# A nanobody against a Rhizoctonia inhibitor I9 domain

A binder at this site has to cover exposed hydrophobic side chains while accommodating the charged groups scattered among them, which are costly to strip of water unless they find partners. The target is an inhibitor I9 domain-containing protein from Rhizoctonia solani, and the binder is a 113-residue nanobody. Every structure and every change in binding described here comes from computer prediction, with no bench measurement behind it.

Target sequence: MSNTSSAPIFLASHNAIPNKYLVRLNDDADVSSHLNWLQQRPNDGLSKVEVTNKFKSINGYGAELGGPVLNELANRPEVKTIAQDRQADW

Starting nanobody: DVQLVESGGGLVQPGGSLRLSCAASESILEFYDVAWYRQGPGEQRELVAVITKFDSIKYADSVKGRFTISRDNAKNMVYLLMSNLRPEDTAVYYCNRDRNDPWGQGTQVTVSS

The two are predicted to dock like this:
Amino acid sequence: MSNTSSAPIFLASHNAIPNKYLVRLNDDADVSSHLNWLQQRPNDGLSKVEVTNKFKSINGYGAELGGPVLNELANRPEVKTIAQDRQADW
Amino acid sequence: DVQLVESGGGLVQPGGSLRLSCAASESILEFYDVAWYRQGPGEQRELVAVITKFDSIKYADSVKGRFTISRDNAKNMVYLLMSNLRPEDTAVYYCNRDRNDPWGQGTQVTVSS
């Protein structure tokens, strides 16, 4: 049984960008260790992972994430928040 | 869902300054574009300024050079610094991530004249 709650995943209510997510880690998390874990996952051709953006002002990144990877990320203790990327309509 | 709360409005003289604040109920505001809007008496709500999630900034022509939008991700806040205020800036000011999201109550700015 996991002793941690899953990080919240905020889905886009509209204009979602398919398979694109924004991930924030805890401020004290080691990004290099986290990204090493992410890159070491088995590549089965269905679990695509591609880091596309790194934020300058938060400990986080944007990535294309296939199916099962999203749930694995949410269960990582160093992951604070996940949001589905979207095209805002302002 | 994320709720945004506006504050910092008040009564100010023409030429004065105010700083409005936009606080989120959850610590994810940095993942979103945030825009300030305003609605004057008898007018439609209009876009004033935008800061994108990648920190690009846009302003309505009517406020360019007088208003400054900024983001403080450590505090989960977005600000609108309003300088050289004019009576036509009198309005209820709103922040929102997306005009299709629910609107807050806003914060009243009144420039006396």

Numbering runs sequentially along each chain, without an antibody scheme. Each design is built on the best one so far, the incumbent, and compared with it.

At the start, the binder's CDR1 lies against the target's strands, CDR2 reaches target Phe55 and Asp85, and CDR3 meets the loops bearing target His14, Arg86 and Asp89. Residues from CDR1, CDR2 and the framework gather around target Trp90.

## CDR3 and the charged loops

The first design combines p.Asp98Tyr with p.Arg99Pro, and predicted affinity falls sharply. In the incumbent, binder Asp98 hydrogen-bonds to target His14 and the backbone of Asp89, while binder Arg99 holds Asp89 through a salt bridge and a backbone-to-backbone hydrogen bond. The new complex cannot be placed reliably. Proline lacks an amide hydrogen and tyrosine needs much more room, so either could be responsible.

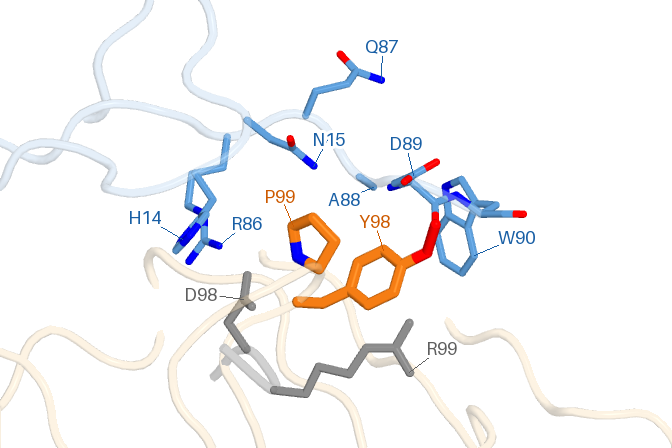
Substitutions p.Asp98Tyr and p.Arg99Pro near target His14, Arg86 and Asp89, with old side chains in gray, new ones in orange and target residues in blue. Dashes in these pictures mark polar contacts in a single prediction; the text follows the consensus of the predictions, so the two can differ.

With p.Asp101Gly, predicted affinity is essentially unchanged. The salt bridge from binder Asp101 to target Arg86 disappears, and glycine makes no lasting contact, although the backbone of binder Phe31 gains a hydrogen bond to Arg86. The ion pair seems dispensable or readily compensated here. The incumbent stays.

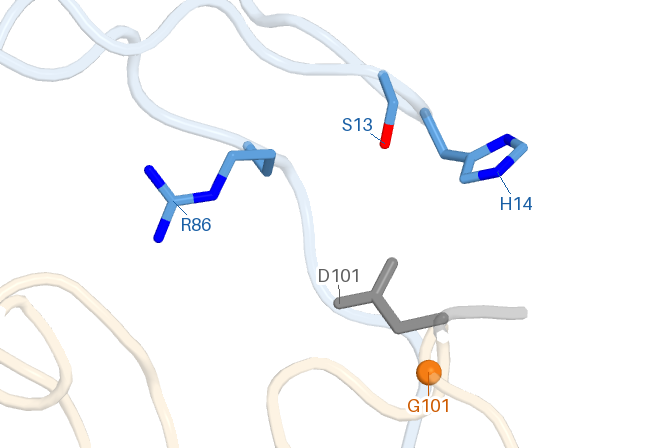
Position 101 with p.Asp101Gly, beside target Ser13, His14 and Arg86.

## The hydrophobic patch and its flanks

Predicted affinity also holds level with p.Phe31Met, in CDR1. Binder Phe31 lies across target Leu22, Val23, Arg24, Phe55, Ile58, Thr81 and Ala83, whereas methionine keeps only Leu22, Val23 and Arg24. A flexible hydrophobic chain apparently suffices despite its smaller footprint, but with no gain, phenylalanine is retained.

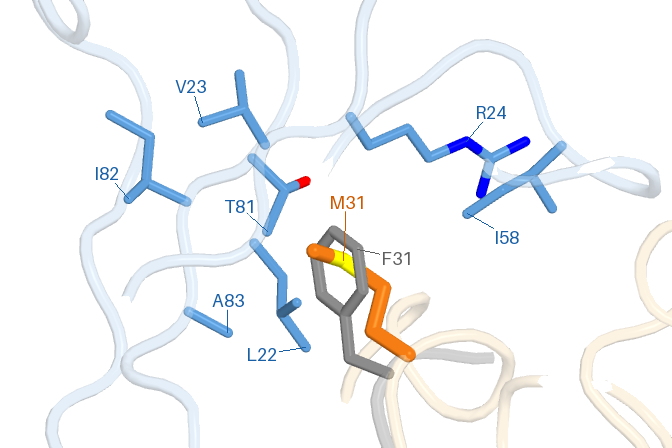
Substitution p.Phe31Met against target Leu22, Val23, Arg24 and their neighbours.

Pairing p.Phe54Leu in CDR2 with p.Asp98Gly in CDR3 makes predicted affinity rise. Binder Phe54 rests on target Asn53 and Phe55, which leucine only grazes. Gly98 gives up the aspartate's hydrogen bonds and merely brushes target Asp89 and Trp90. Elsewhere, binder Asp1 gains hydrogen bonding to target Ser13, and binder Tyr32 to the backbone of target Gln84. Smaller side chains may let the nanobody settle differently, and removing an acid beside Asp89 may help, but neither substitution can be credited alone. This design becomes the incumbent.

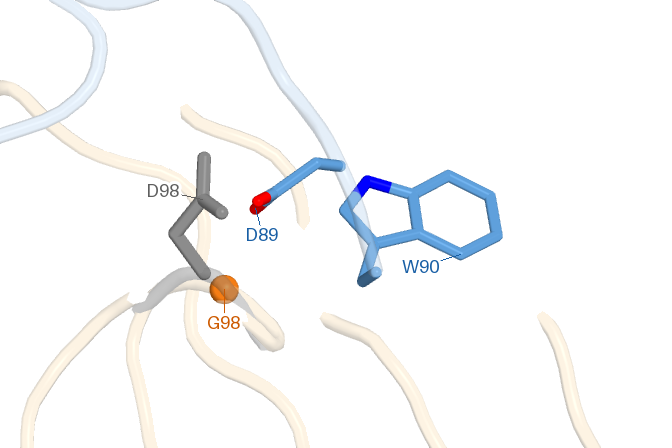
Substitution p.Asp98Gly near target Asp89 and Trp90, with the old binder laid onto the new pose.

## Along the polar rim

Next come p.Glu26Leu and p.Arg99Asn together, and predicted affinity falls steeply. In CDR1, Leu26 packs against target Phe10, which the glutamate hardly reaches. Asn99 trades arginine's backbone pairing with target Asp89 for a wider network involving His14, Asn15, Gln87 and Asp89. Meanwhile, binder Asp1 and Asp33 lose their hydrogen bonds to target Ser13 and Trp90. Those losses may outweigh the local gains, though the blame cannot be divided between the substitutions.

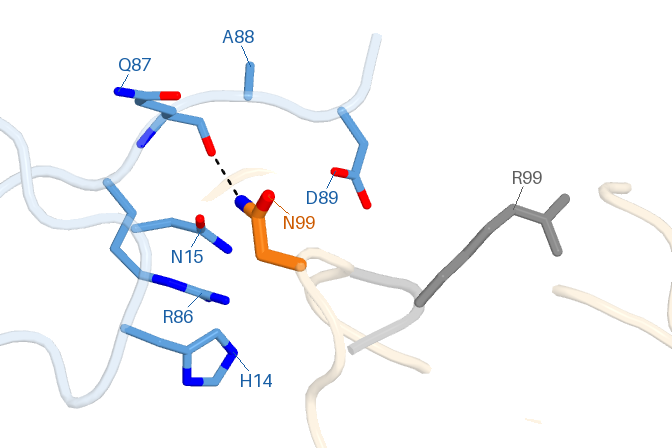
Substitution p.Arg99Asn among target His14, Asn15, Arg86, Gln87 and Asp89, with the old binder laid onto the new pose.

The CDR3 substitution p.Asn100Ser leaves predicted affinity about where it was. Both residues hydrogen-bond to target Asp89 through side chain and backbone, and serine also reaches target Asn15. The extra bond brings no evident benefit, perhaps because it only replaces one with water, and Asn100 stays.

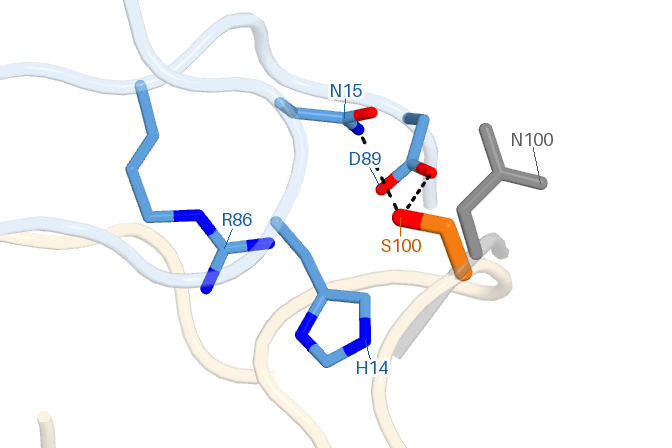
Substitution p.Asn100Ser near target His14, Asn15, Arg86 and Asp89.

When p.Lys53Pro accompanies p.Gly98Glu, predicted affinity falls a long way. In the incumbent, CDR2's Lys53 leans on target Phe55 and forms a salt bridge with Asp85; the new design has no trustworthy binding pose. Proline removes that charge and constrains the loop, while glutamate returns bulk and negative charge to the vicinity of target Asp89. Either is a plausible cause.

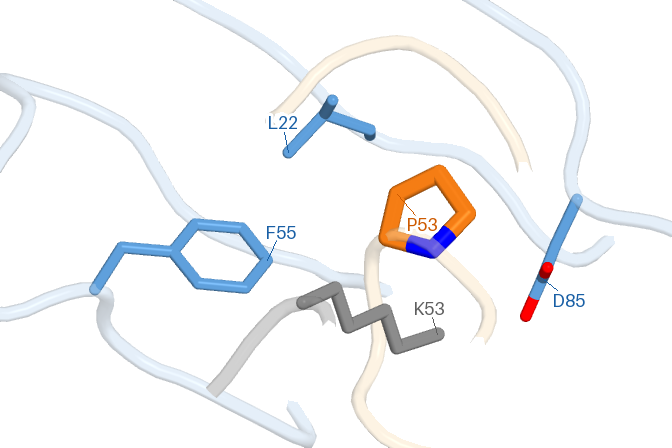
Substitution p.Lys53Pro beside target Leu22, Phe55 and Asp85.

## CDR1 and CDR3 on neighbouring surfaces

On its own, p.Phe31Trp produces a large fall in predicted affinity. Tryptophan touches the same target residues as phenylalanine, so the local contacts do not explain the result. Elsewhere, binder Tyr32 and Asp1 lose their hydrogen bonds to the target backbone. Since methionine is tolerated here, one reading is that the larger, rigid indole disturbs how the nanobody sits.

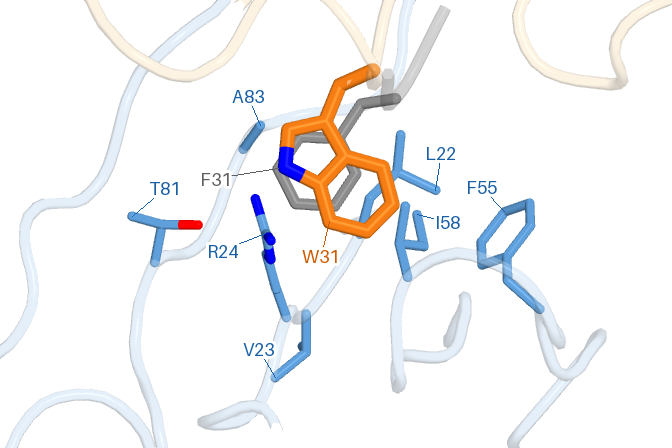
Substitution p.Phe31Trp on the patch formed by target Leu22, Val23, Arg24, Phe55, Ile58, Thr81 and Ala83.

One position earlier, p.Glu30Tyr gives a rise in predicted affinity. Binder Glu30 forms a salt bridge with target Arg24 and touches Ile58. Tyrosine packs against both, and binder Phe31 regains contact with target Thr81. An aromatic ring can lie along an arginine while covering an adjacent hydrophobic residue, which may be worth more than an exposed ion pair. The incumbent now carries Tyr30.

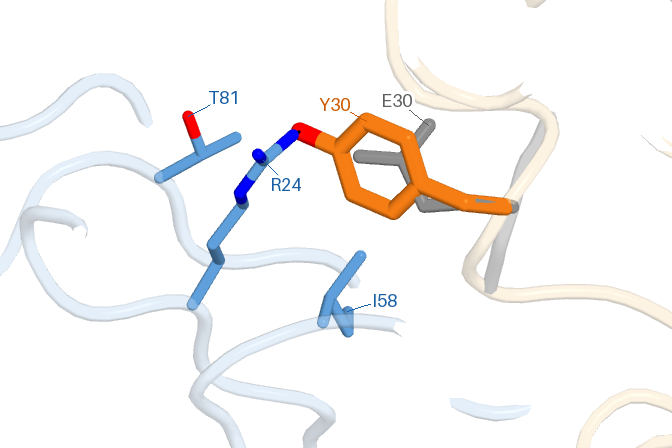
Substitution p.Glu30Tyr beside target Arg24, Ile58 and Thr81.

Tried in this background, p.Asn100Ser makes no appreciable difference to predicted affinity. Asparagine now hydrogen-bonds to target Asp89 only through its side chain; serine restores the backbone bond and adds one to target Asn15. Again the richer network earns nothing, and the incumbent stands.

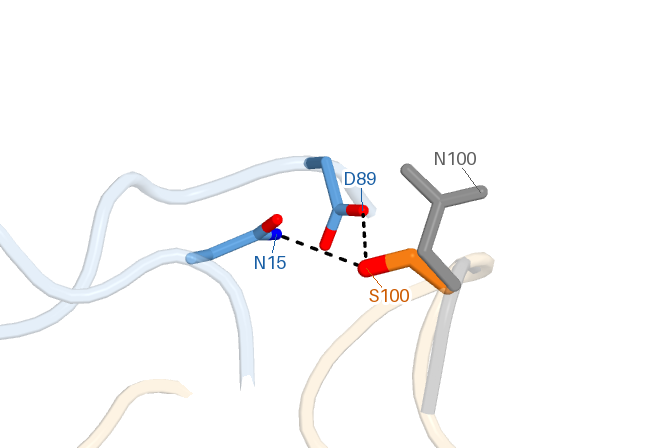
Substitution p.Asn100Ser with target Asn15 and Asp89.

Predicted affinity rises with p.Tyr32Met, in CDR1. Binder Tyr32 packs against target Leu22 and Arg86 and hydrogen-bonds to the backbone of Gln84, yet methionine has no persistent target contact. The gains appear nearby: binder Tyr30 hydrogen-bonds to target Thr81, binder Phe31 reaches target Ile82, and binder Lys53 meets target Leu22. Removing the ring may let these neighbours seat better, even as binder Asp1 leaves target Ser13. Met32 is carried forward in the new incumbent.

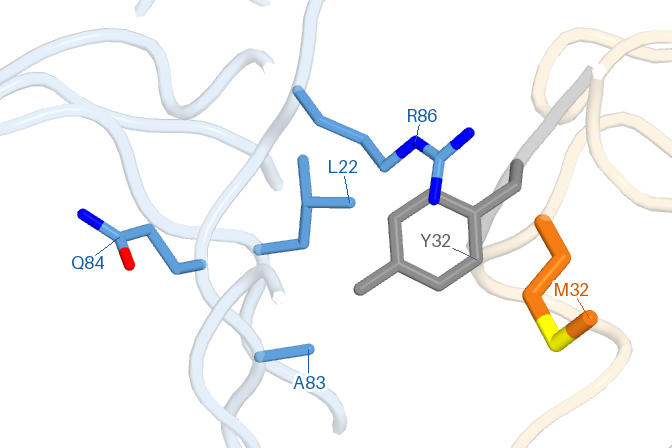
Substitution p.Tyr32Met near target Leu22, Ala83, Gln84 and Arg86.

## Around target Arg24 and Ser57

The substitution p.Tyr30Arg sends predicted affinity sharply down. Arginine gives up tyrosine's contacts with target Arg24 and Thr81 and turns to Phe55 and Ser57, still touching Ile58. Binder Phe31 also loses target Thr81, Ile82 and Ala83. Repulsion from Arg24 is a likely contributor, since both glutamate and tyrosine engage that residue.

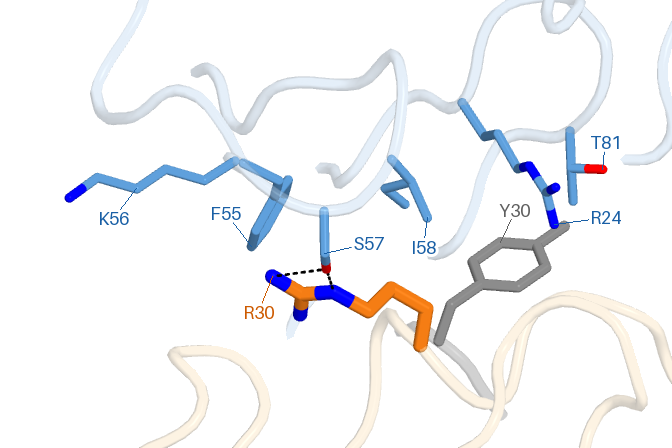
Substitution p.Tyr30Arg among target Arg24, Phe55, Ser57, Ile58 and Thr81.

In CDR2, p.Asp55Trp likewise brings a large fall in predicted affinity. Both side chains hydrogen-bond to target Ser57, so that contact says little about why. Farther off, binder Phe31 loses target Phe55, and binder Leu47 loses target Trp90, suggesting that the added bulk shifts the interface.

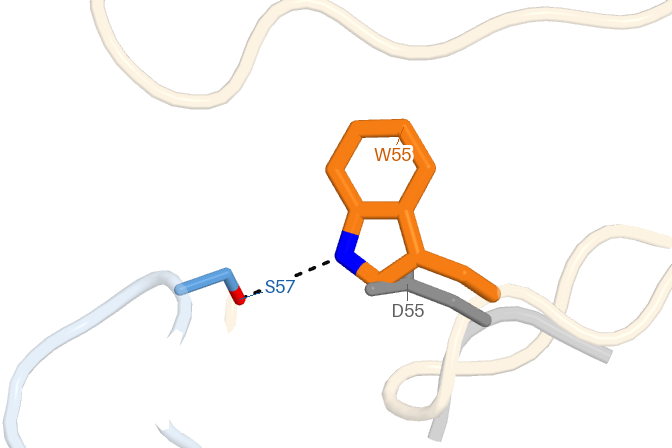
Substitution p.Asp55Trp next to target Ser57.

For p.Tyr30Asp combined with p.Phe31Trp, predicted affinity falls heavily. Binder Asp30 forms a salt bridge with target Arg24 and keeps Ile58, but lacks the hydrogen bond to Thr81. Binder Trp31 misses target Phe55, Ile82 and Ala83. Tryptophan is already unfavourable alone in an earlier background, so the aspartate's share is uncertain; its salt bridge does not rescue the design.

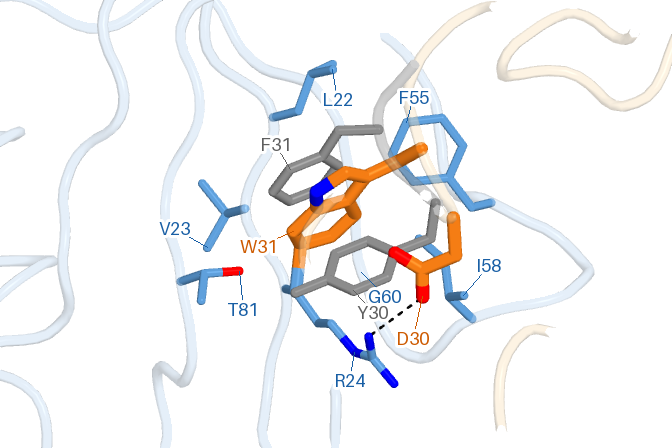
Substitutions p.Tyr30Asp and p.Phe31Trp against target Leu22, Val23, Arg24, Phe55, Ile58 and Thr81.

## CDR2 and the target's aromatic residues

With p.Val50Trp, predicted affinity falls, though less steeply. Both valine and tryptophan pack against target Trp90, but in the new design binder Asp33 loses its hydrogen bond to that residue and binder Lys58 loses contact with it. The larger ring probably crowds the space around Trp90, and a regained salt bridge from binder Arg99 to target Asp89 does not compensate.

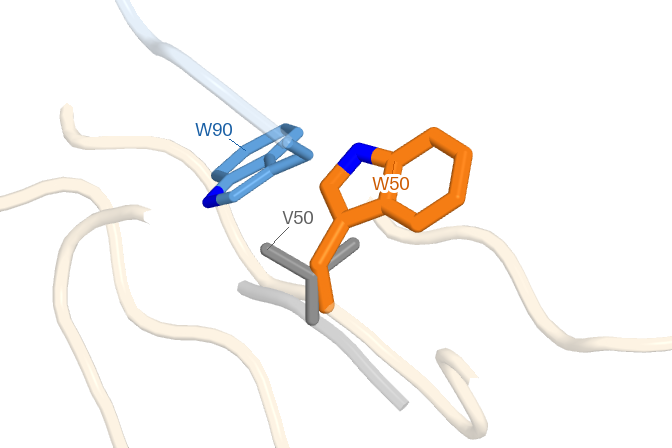
Substitution p.Val50Trp against target Trp90.

Predicted affinity scarcely moves with p.Leu54Met. Binder Leu54 rests on target Phe55, and methionine keeps that contact while extending to target Asn53. Either medium-sized hydrophobic chain seems adequate, and leucine remains.

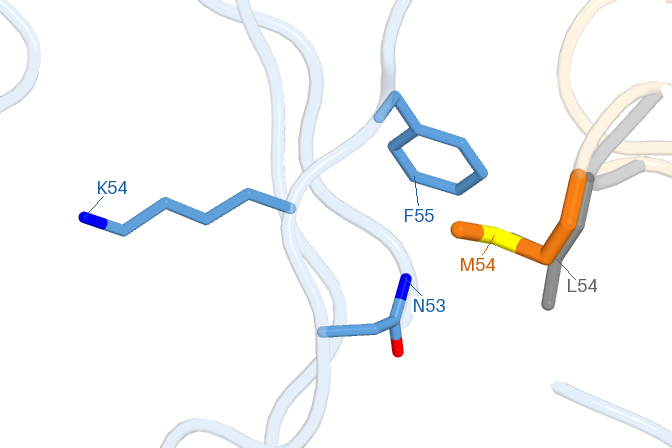
Substitution p.Leu54Met beside target Asn53, Lys54 and Phe55.

## What this target wants from a binder

The best design overall carries p.Glu30Tyr, p.Tyr32Met, p.Phe54Leu and p.Asp98Gly. Its predicted affinity is far above that of the starting nanobody, and its interface is modelled with confidence.

Final nanobody: DVQLVESGGGLVQPGGSLRLSCAASESILYFMDVAWYRQGPGEQRELVAVITKLDSIKYADSVKGRFTISRDNAKNMVYLLMSNLRPEDTAVYYCNRGRNDPWGQGTQVTVSS

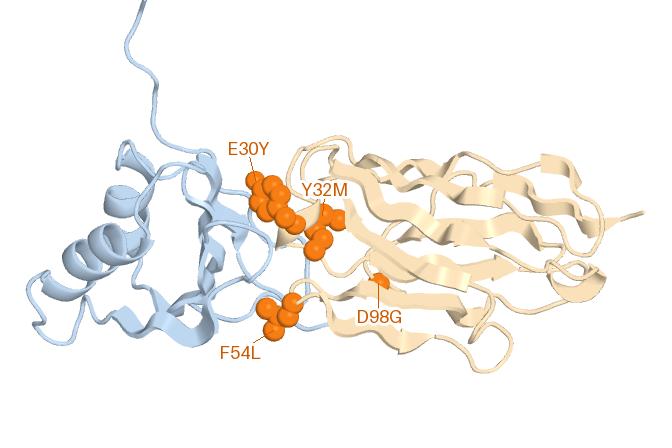
The whole final complex, with the target in pale blue, the binder in pale orange and side chains that differ from the start as orange spheres.

The predictions favor an interface centred on binder positions 30 and 31. Tyrosine at 30 covers target Arg24 and Ile58 and hydrogen-bonds to Thr81. Phenylalanine at 31 spans the patch around target Leu22, with methionine tolerated in the starting background. Position 32 does better as methionine than tyrosine, apparently by making room for its neighbours.

Target Trp90 provides another anchor, held by binder Asp33, Leu47, Val50 and Lys58, with the compact valine preferred to tryptophan. The best design also keeps binder Lys53 paired with target Asp85, binder Asp55 bonded to target Ser57, and the backbone of binder Arg99 against target Asp89. Leucine or methionine serves at binder 54. Glycine at 98 accompanies an improvement but is never tested alone.

The predictions argue against arginine at binder 30 and tryptophan at 31, 50 or 55. Proline at 53 or 99 and larger residues at 98 are suspect, though seen only in combination, as are leucine at 26 and asparagine at 99. Extra hydrogen bonding at 100 and the salt bridge at 101 count for little. Overall, the models favor side chains sized to let the CDR1 patch and the pocket for target Trp90 engage together.